Q: An arginine on a target loop sits among leucine, tyrosine and aspartate side chains of an antibody Fv. The target is the KH-like domain of the GTPase Der from Francisella tularensis subsp. holarctica.

Target: KKITTADATRLMQLAVEAHSPPMVGKFRIKLKYAHVGGHNPPVIVIHGNQVSRLPNSYKRYLENFFREALDFRGTPIVFEFKQSE

Starting Fv: VH: QVQLVQSGAEVKKPGASVKVSCKASGYNILAYNMHWVRQAPGQGLEWMGRIGNLLNEPKYAPRLQDRVTMTRDTSTSTVYMELSSLRSEDTAVYYCAREEHNSLDYWGQGTTVTVSS VL: DVVMTQSPLSLPVTLGQPASISCKSSQSLLLSDGRTYLNWFQQRPGQSPRRLIYWASNRASGVPDRFSGSGSGTDFTLKISRVEAEDVGVYYCMQSVQDPWTFGQGTRLEIK

Modelled complex:
Amino acid sequence: KKITTADATRLMQLAVEAHSPPMVGKFRIKLKYAHVGGHNPPVIVIHGNQVSRLPNSYKRYLENFFREALDFRGTPIVFEFKQSE
Amino acid sequence: QVQLVQSGAEVKKPGASVKVSCKASGYNILAYNMHWVRQAPGQGLEWMGRIGNLLNEPKYAPRLQDRVTMTRDTSTSTVYMELSSLRSEDTAVYYCAREEHNSLDYWGQGTTVTVSS
Amino acid sequence: DVVMTQSPLSLPVTLGQPASISCKSSQSLLLSDGRTYLNWFQQRPGQSPRRLIYWASNRASGVPDRFSGSGSGTDFTLKISRVEAEDVGVYYCMQSVQDPWTFGQGTRLEIK
């Protein structure tokens, strides 16, 4: 299944709308956009501010959200988080 | 608070079609798959299919795939299930149910469809 | 299709006593992600089904802790540690490992 940058970003936005990333101290974590970074397994690259602070529980939430949205039962999805410039 | 509110009861003749609505509130329907499950009187539960979220096409149970169509209207936050060429064995309560954790977390109140001559 | 077989189909119990419901699948419900795609639902008389358990052993939000799910592979059990009057109804297992999703026949729990 082929996923565009627009699709990946839209799914990320829907995930955030359903459950926002938590504040870590006074820092607000912001996810800006997402794209596909590879296949076999699928790699989703998420760019944003303060993304190194995301808790593992939120990263698992994103994995579950994308797997259900993409109908990938049993398929692992790899996430990479990159600080935006 | 997530709610799924279905359209009212229907009485149909064999050969007709029925279209059941499921209005969702408390979340964005593009974020979750929506399933339809039916239950004939005194019987168990039968999965009919699902309409996918943003990117997924509908998937239907093979027994029903030539007669069932699921659609959505995001502007009204409503999902529809249409079953054509109705038969007496289609008499059942029809439920919509939202997918979460590869399961069904919220269910509509059910819509009774009676097919009788 | 994955066939789901429940036993017993009728389960009379005394209030305050435990109850146990078996569900067996015709093939493994475990996938390579380490999850077991087995669900339990409760349907009280005249009501819509209600989720009890997902991923074989995870209790859904708002479900009392007297309900527990266990098992793996093809053999699963729903246990109620102390049956209460409100537990009367029909219990269904369901697999979500592959399409079509399929349910067991149901187990009717009644108070003696």

How are replacements judged?

A: All structures and binding changes are computed predictions, not laboratory measurements. Antibody residues are marked heavy or light, and the rest belong to the target. Numbering runs sequentially along each chain. Each mutant is compared with the parent, the best design so far.

Q: Light Leu31 rests against target Arg73 and Gly74. Would light Leu31Ile make a stronger or weaker binder?

A: Weaker, by prediction, with no reliable binding pose. Since the two side chains are equal in size, shape probably matters here.

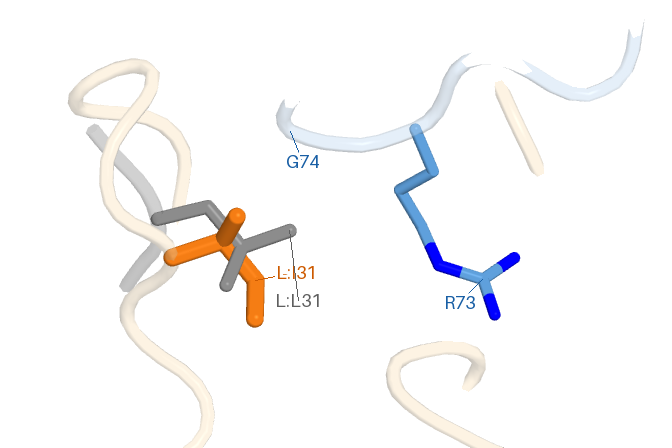
Light Leu31Ile near Arg73 and Gly74, with the old side chain gray, the new one orange and target residues blue. Dashes in these pictures mark polar contacts in a single prediction; some don't hold up in repeat predictions, and the text doesn't count them.

Q: Heavy Leu30 touches Leu14, heavy Arg50 pairs with Asp71 near Arg73, and heavy Asn102 makes a backbone hydrogen bond to Glu68. Are heavy Leu30Phe, Arg50Gly and Asn102Val likely to reinforce the interaction?

A: No, they are predicted to undermine it, leaving the pose uncertain. Removing the salt bridge may contribute, but the replacements cannot be separated.

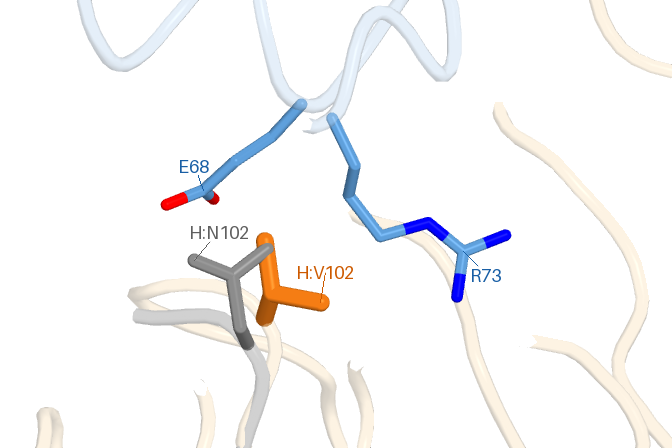
Heavy Asn102Val near target Glu68 and Arg73.

Q: Heavy Asn53 lies against Ala69. Can I order heavy Asn53Leu without worrying about losing binding?

A: No, predicted binding drops. No dependable pose emerges, so a preference for a small polar residue is only a guess.

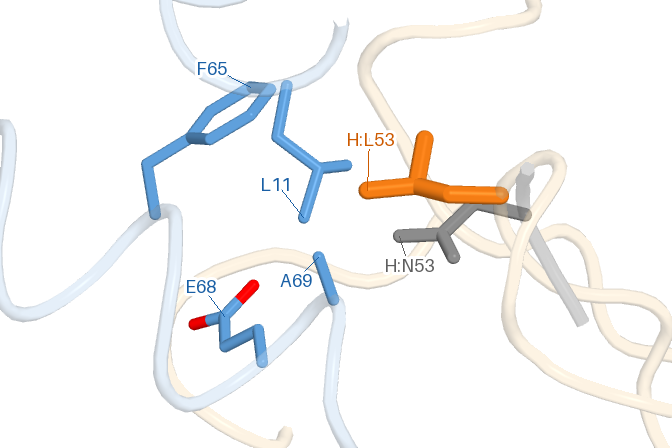
Heavy Asn53Leu near target Leu11, Phe65, Glu68 and Ala69.

Q: Back at the contact with Arg73 and Gly74, which way does binding move with light Leu31Trp?

A: Sharply downward in the prediction, again without a trustworthy pose. The bulky indole may not fit where leucine does.

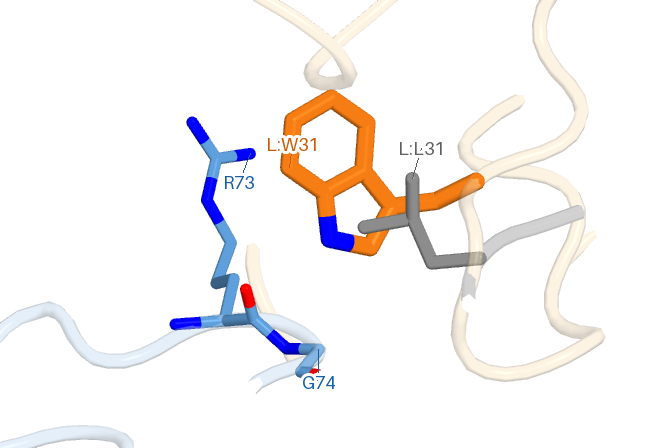
Light Leu31Trp near target Arg73 and Gly74.

Q: Light Trp55 grazes Asn64. Would you call light Trp55Tyr stronger or weaker?

A: Neither; predicted binding is comparable, and the parent stays. Tyrosine just brushes Glu68, suggesting that neither ring contributes much in this parent.

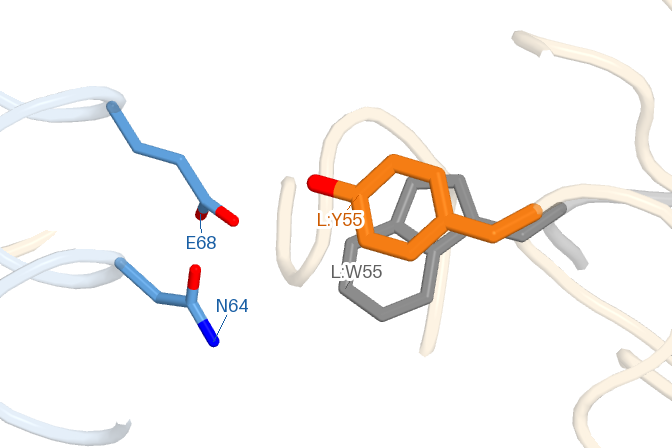
Light Trp55Tyr near target Asn64 and Glu68.

Q: Heavy Glu99 sits close to Glu68, another negative charge. Is heavy Glu99Gln likely to reinforce the interaction?

A: Yes, the predicted gain is large, and this mutant becomes the parent. Glutamine nestles against Glu68 and hydrogen-bonds to it, so the neutral amide probably turns repulsion into attraction. Heavy Asn53, heavy Asn102 and light Ser96 also gain hydrogen bonds.

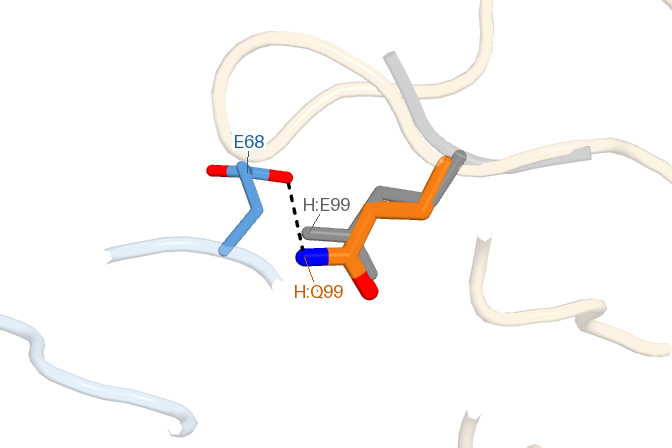
Heavy Glu99Gln near target Glu68.

Q: Light Arg35 hydrogen-bonds to Asn64 but lies near the positive Arg67. Can I order light Arg35Gln without risking binding?

A: No, binding is expected to drop. Glutamine finds no lasting partner, and two heavy-chain contacts with Glu68 disappear. These losses apparently outweigh any relief from repulsion.

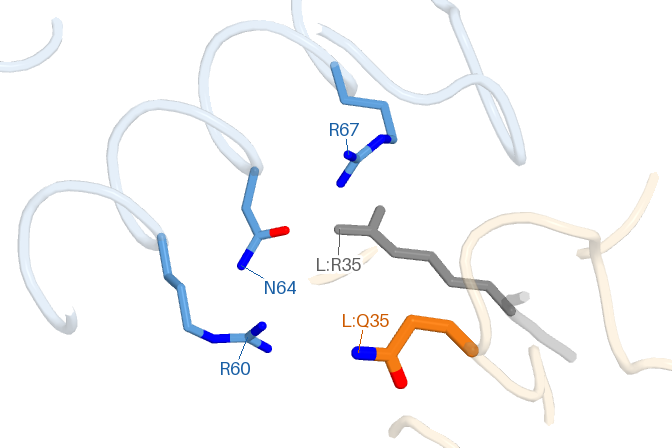
Light Arg35Gln near target Arg60, Asn64 and Arg67.

Q: Heavy His101 bonds through its backbone to Glu68, light Leu31 covers Arg73 and Gly74, and light Ser32 bonds to the Gly74 backbone. Which direction does binding take with heavy His101Ile plus light Leu31Gln and Ser32Ala?

A: Steeply downward, as modelled. The heavy-chain backbone bond survives, but both new light residues only skim the target, and light Asp33 loses its salt bridge to Arg67. A loosened light-chain grip is a plausible cause.

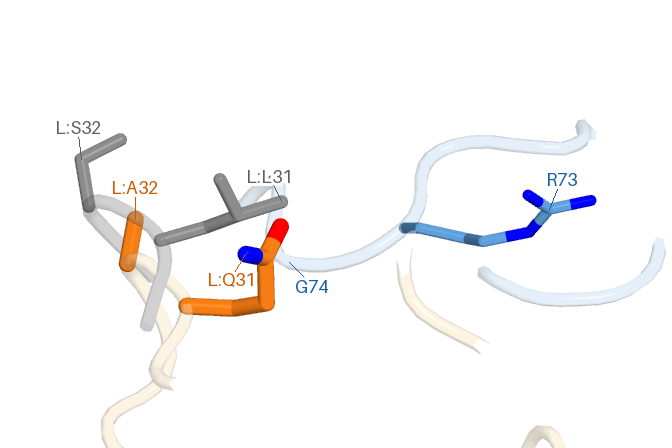
Light Leu31Gln and Ser32Ala near target Arg73 and Gly74.

Q: Heavy Asn102 hydrogen-bonds to Glu68, light Arg35 to Asn64, and light Trp101 grazes Arg73. Would heavy Asn102Asp with light Arg35Lys and Trp101Leu bind more strongly or weakly?

A: More strongly, by prediction, and all three enter the parent. Aspartate forms a salt bridge with Arg67 despite the nearby Glu68, while lysine and leucine keep their predecessors' contacts. Arg67 leaves light Asp33 and bonds to light Tyr37, and heavy Lys59 pairs with Asp71. This rearranged network may explain the gain.

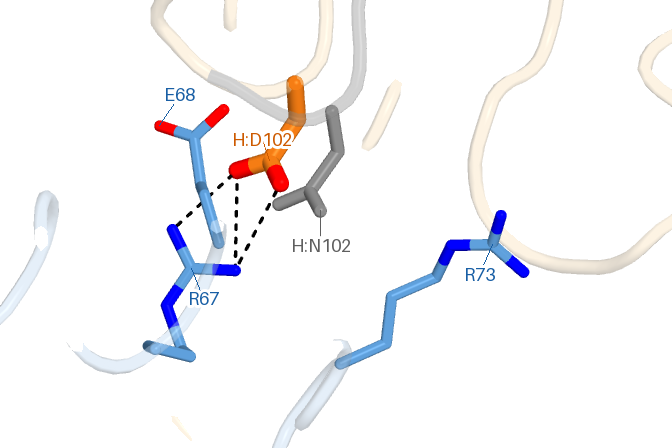
Heavy Asn102Asp near target Arg67, Glu68 and Arg73.

Q: Arg73 meets light Leu31 through packing, light Ser96 through a backbone bond and light Asp99 through a salt bridge. Would light Leu31Ser, Ser96Tyr and Asp99Trp reinforce the interaction?

A: No, they are expected to undermine it. Both rings lean on Arg73, while serine hardly reaches Gly74. Aromatic packing seems not to repay the lost polar bonds and leucine contact.

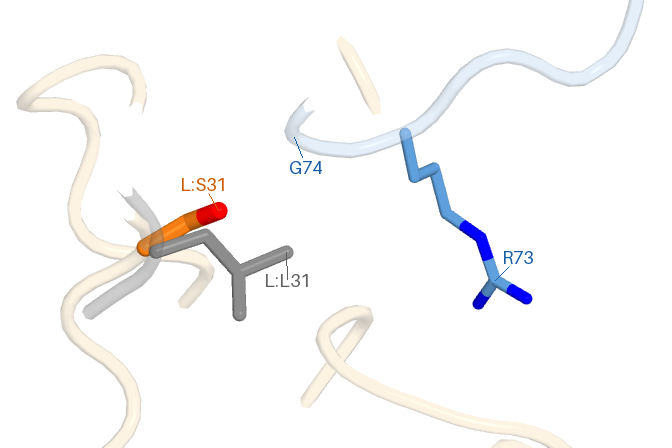
Light Leu31Ser near target Arg73 and Gly74.

Q: Heavy Ala31 touches Leu14 and Phe65, heavy Gly52 has no stable contact, and light Val97 brushes Arg73. Can I order heavy Ala31Gly and Gly52Leu with light Val97Ile without losing binding?

A: Yes, predicted binding improves, making this the parent. Leucine settles against Asp71, while glycine and isoleucine make only glancing contacts. Heavy Tyr32 now meets Phe65, heavy Leu55 meets Leu70 and heavy Glu57 pairs with Lys1, although hydrogen bonds to Glu17 and Ala69 go. The heavy loops may seat better overall.

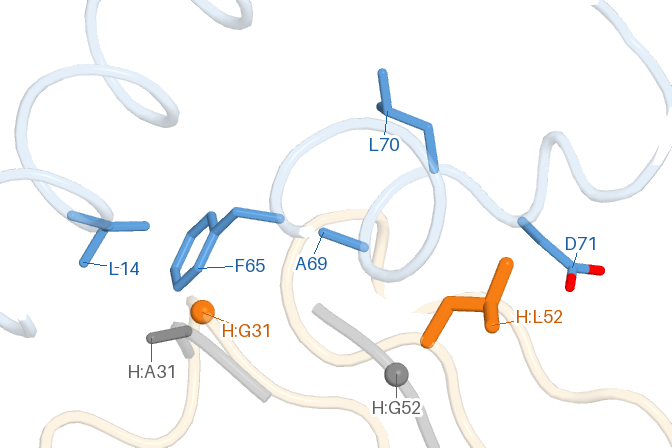
Heavy Ala31Gly and Gly52Leu near target Leu14, Phe65 and Asp71.

Q: Heavy Gly31 skims Leu14, Phe65 and Ala69, heavy Leu52 touches Asp71, and heavy Asp102 holds Arg67 and Glu68. Which way does binding go with heavy Gly31Gln, Leu52Lys and Asp102Gly?

A: Downward, in the prediction. Glutamine reaches Phe65, but lysine and glycine scarcely meet the target. Losing the Arg67 salt bridge and the Asp71 packing may both count.

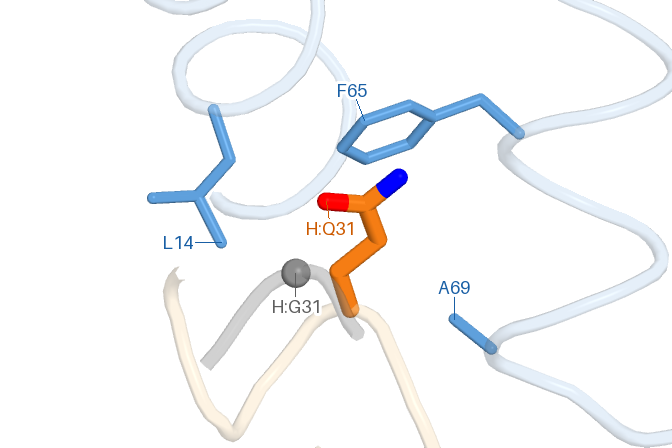
Heavy Gly31Gln near target Leu14, Phe65 and Ala69.

Q: Heavy Asn33 bonds to the Glu68 backbone, light Leu31 covers Arg73 and Gly74, and light Leu101 grazes Arg73. Is heavy Asn33Gly with light Leu31Phe and Leu101Ile stronger or weaker?

A: Weaker, as computed. Phenylalanine keeps both contacts, but glycine and isoleucine have no regular partner. The missing hydrogen bond is one suspect, though the ring may also fit less well.

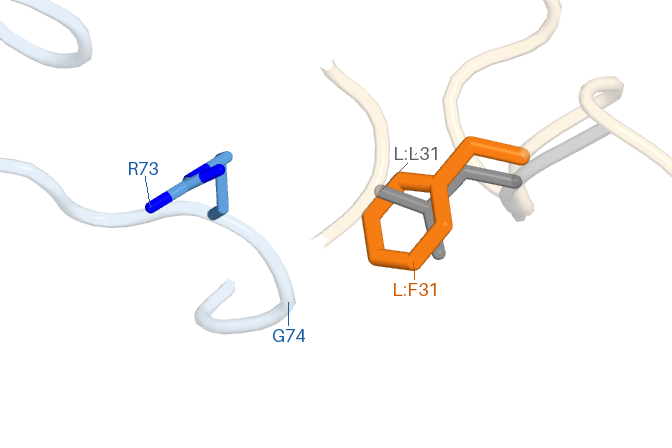
Light Leu31Phe near target Arg73 and Gly74.

Q: Heavy Leu30 rests on Leu14. Is heavy Leu30Asn likely to reinforce the interaction?

A: No, predicted binding stays about level, and the parent is kept. Asparagine also rests on Leu14, though the Lys1 salt bridge lapses elsewhere. This position apparently need not be hydrophobic.

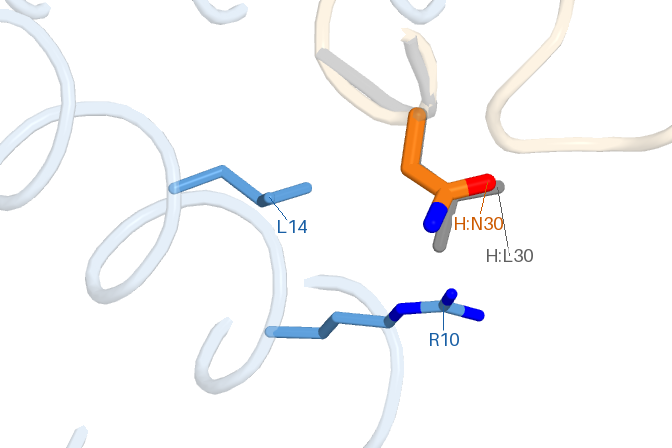
Heavy Leu30Asn near target Arg10 and Leu14.

Q: Heavy Glu100 brushes Glu68, heavy Asp102 holds Arg67 and Glu68, and light Lys35 bonds to Asn64. Can I order heavy Glu100Val and Asp102Phe with light Lys35Arg without sacrificing binding?

A: Yes, it is predicted to hold steady, so the parent stays. Valine still brushes Glu68, and arginine has no persistent contact. Phenylalanine keeps the backbone bond and spreads across Arg67, Glu68, Asp71, Phe72 and Arg73, perhaps offsetting the lost salt bridge.

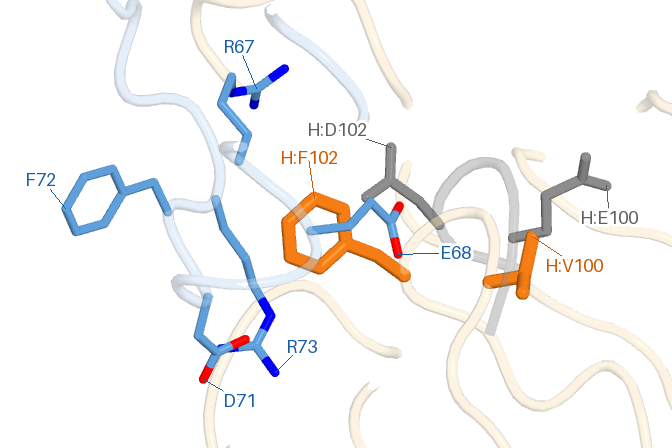
Heavy Asp102Phe and Glu100Val near target Arg67, Glu68, Asp71, Phe72 and Arg73.

Q: Heavy Gly31 skims the Leu14 patch, heavy Tyr32 touches Phe65, and heavy Asn33 bonds to the Glu68 backbone. Where does binding head with heavy Gly31Trp, Tyr32Leu and Asn33Tyr?

A: Far downward, by prediction. Tryptophan contacts Leu14, Glu17, Ala18 and Phe65, and tyrosine bonds to the Ala69 backbone, but leucine finds no partner. Heavy Leu52 loses Asp71, and heavy Glu57 loses Lys1. Added bulk may displace the loops, though the contacts alone do not explain so large a drop.

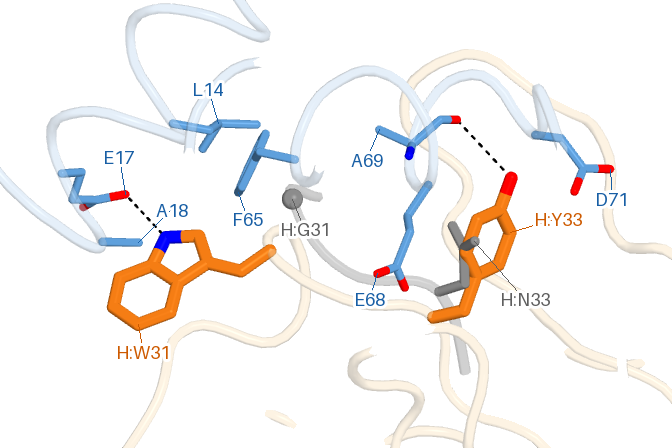
Heavy Gly31Trp and Asn33Tyr near target Leu14, Glu17, Phe65 and Ala69.

Q: Which design comes out best overall?

A: The one carrying heavy Ala31Gly, Gly52Leu, Glu99Gln and Asn102Asp with light Arg35Lys, Val97Ile and Trp101Leu. It is predicted to bind far better than the start, with a confidently modelled interface.

Its sequence: VH: QVQLVQSGAEVKKPGASVKVSCKASGYNILGYNMHWVRQAPGQGLEWMGRILNLLNEPKYAPRLQDRVTMTRDTSTSTVYMELSSLRSEDTAVYYCARQEHDSLDYWGQGTTVTVSS VL: DVVMTQSPLSLPVTLGQPASISCKSSQSLLLSDGKTYLNWFQQRPGQSPRRLIYWASNRASGVPDRFSGSGSGTDFTLKISRVEAEDVGVYYCMQSIQDPLTFGQGTRLEIK

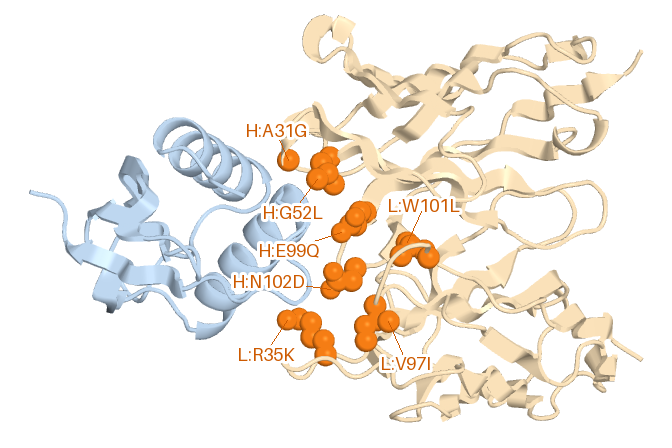
The whole final complex, with the target pale blue, the binder pale orange and side chains that differ from the start as orange spheres.

Q: What does this target want from a binder?

A: The predictions favor a polar network around target Arg67, Glu68 and Arg73. The clearest preference is a neutral amide at heavy 99, facing Glu68. Heavy Asn33 bonds to that residue's backbone, while heavy Asp102 pairs with Arg67, although phenylalanine there is tolerated in one combination. Light Leu31, Tyr37, Ser96 and Asp99 surround Arg73, and light 35 seems to suit lysine or arginine.

Around this core, heavy Arg50 and Leu52 hold Asp71, and heavy Tyr32, Leu54 and Leu55 cover the hydrophobic Phe65, Leu11 and Leu70, though their individual contributions are not isolated. The predictions argue against replacing light Leu31, putting leucine at heavy 53, or rebuilding heavy 31 to 33 with large rings at both ends.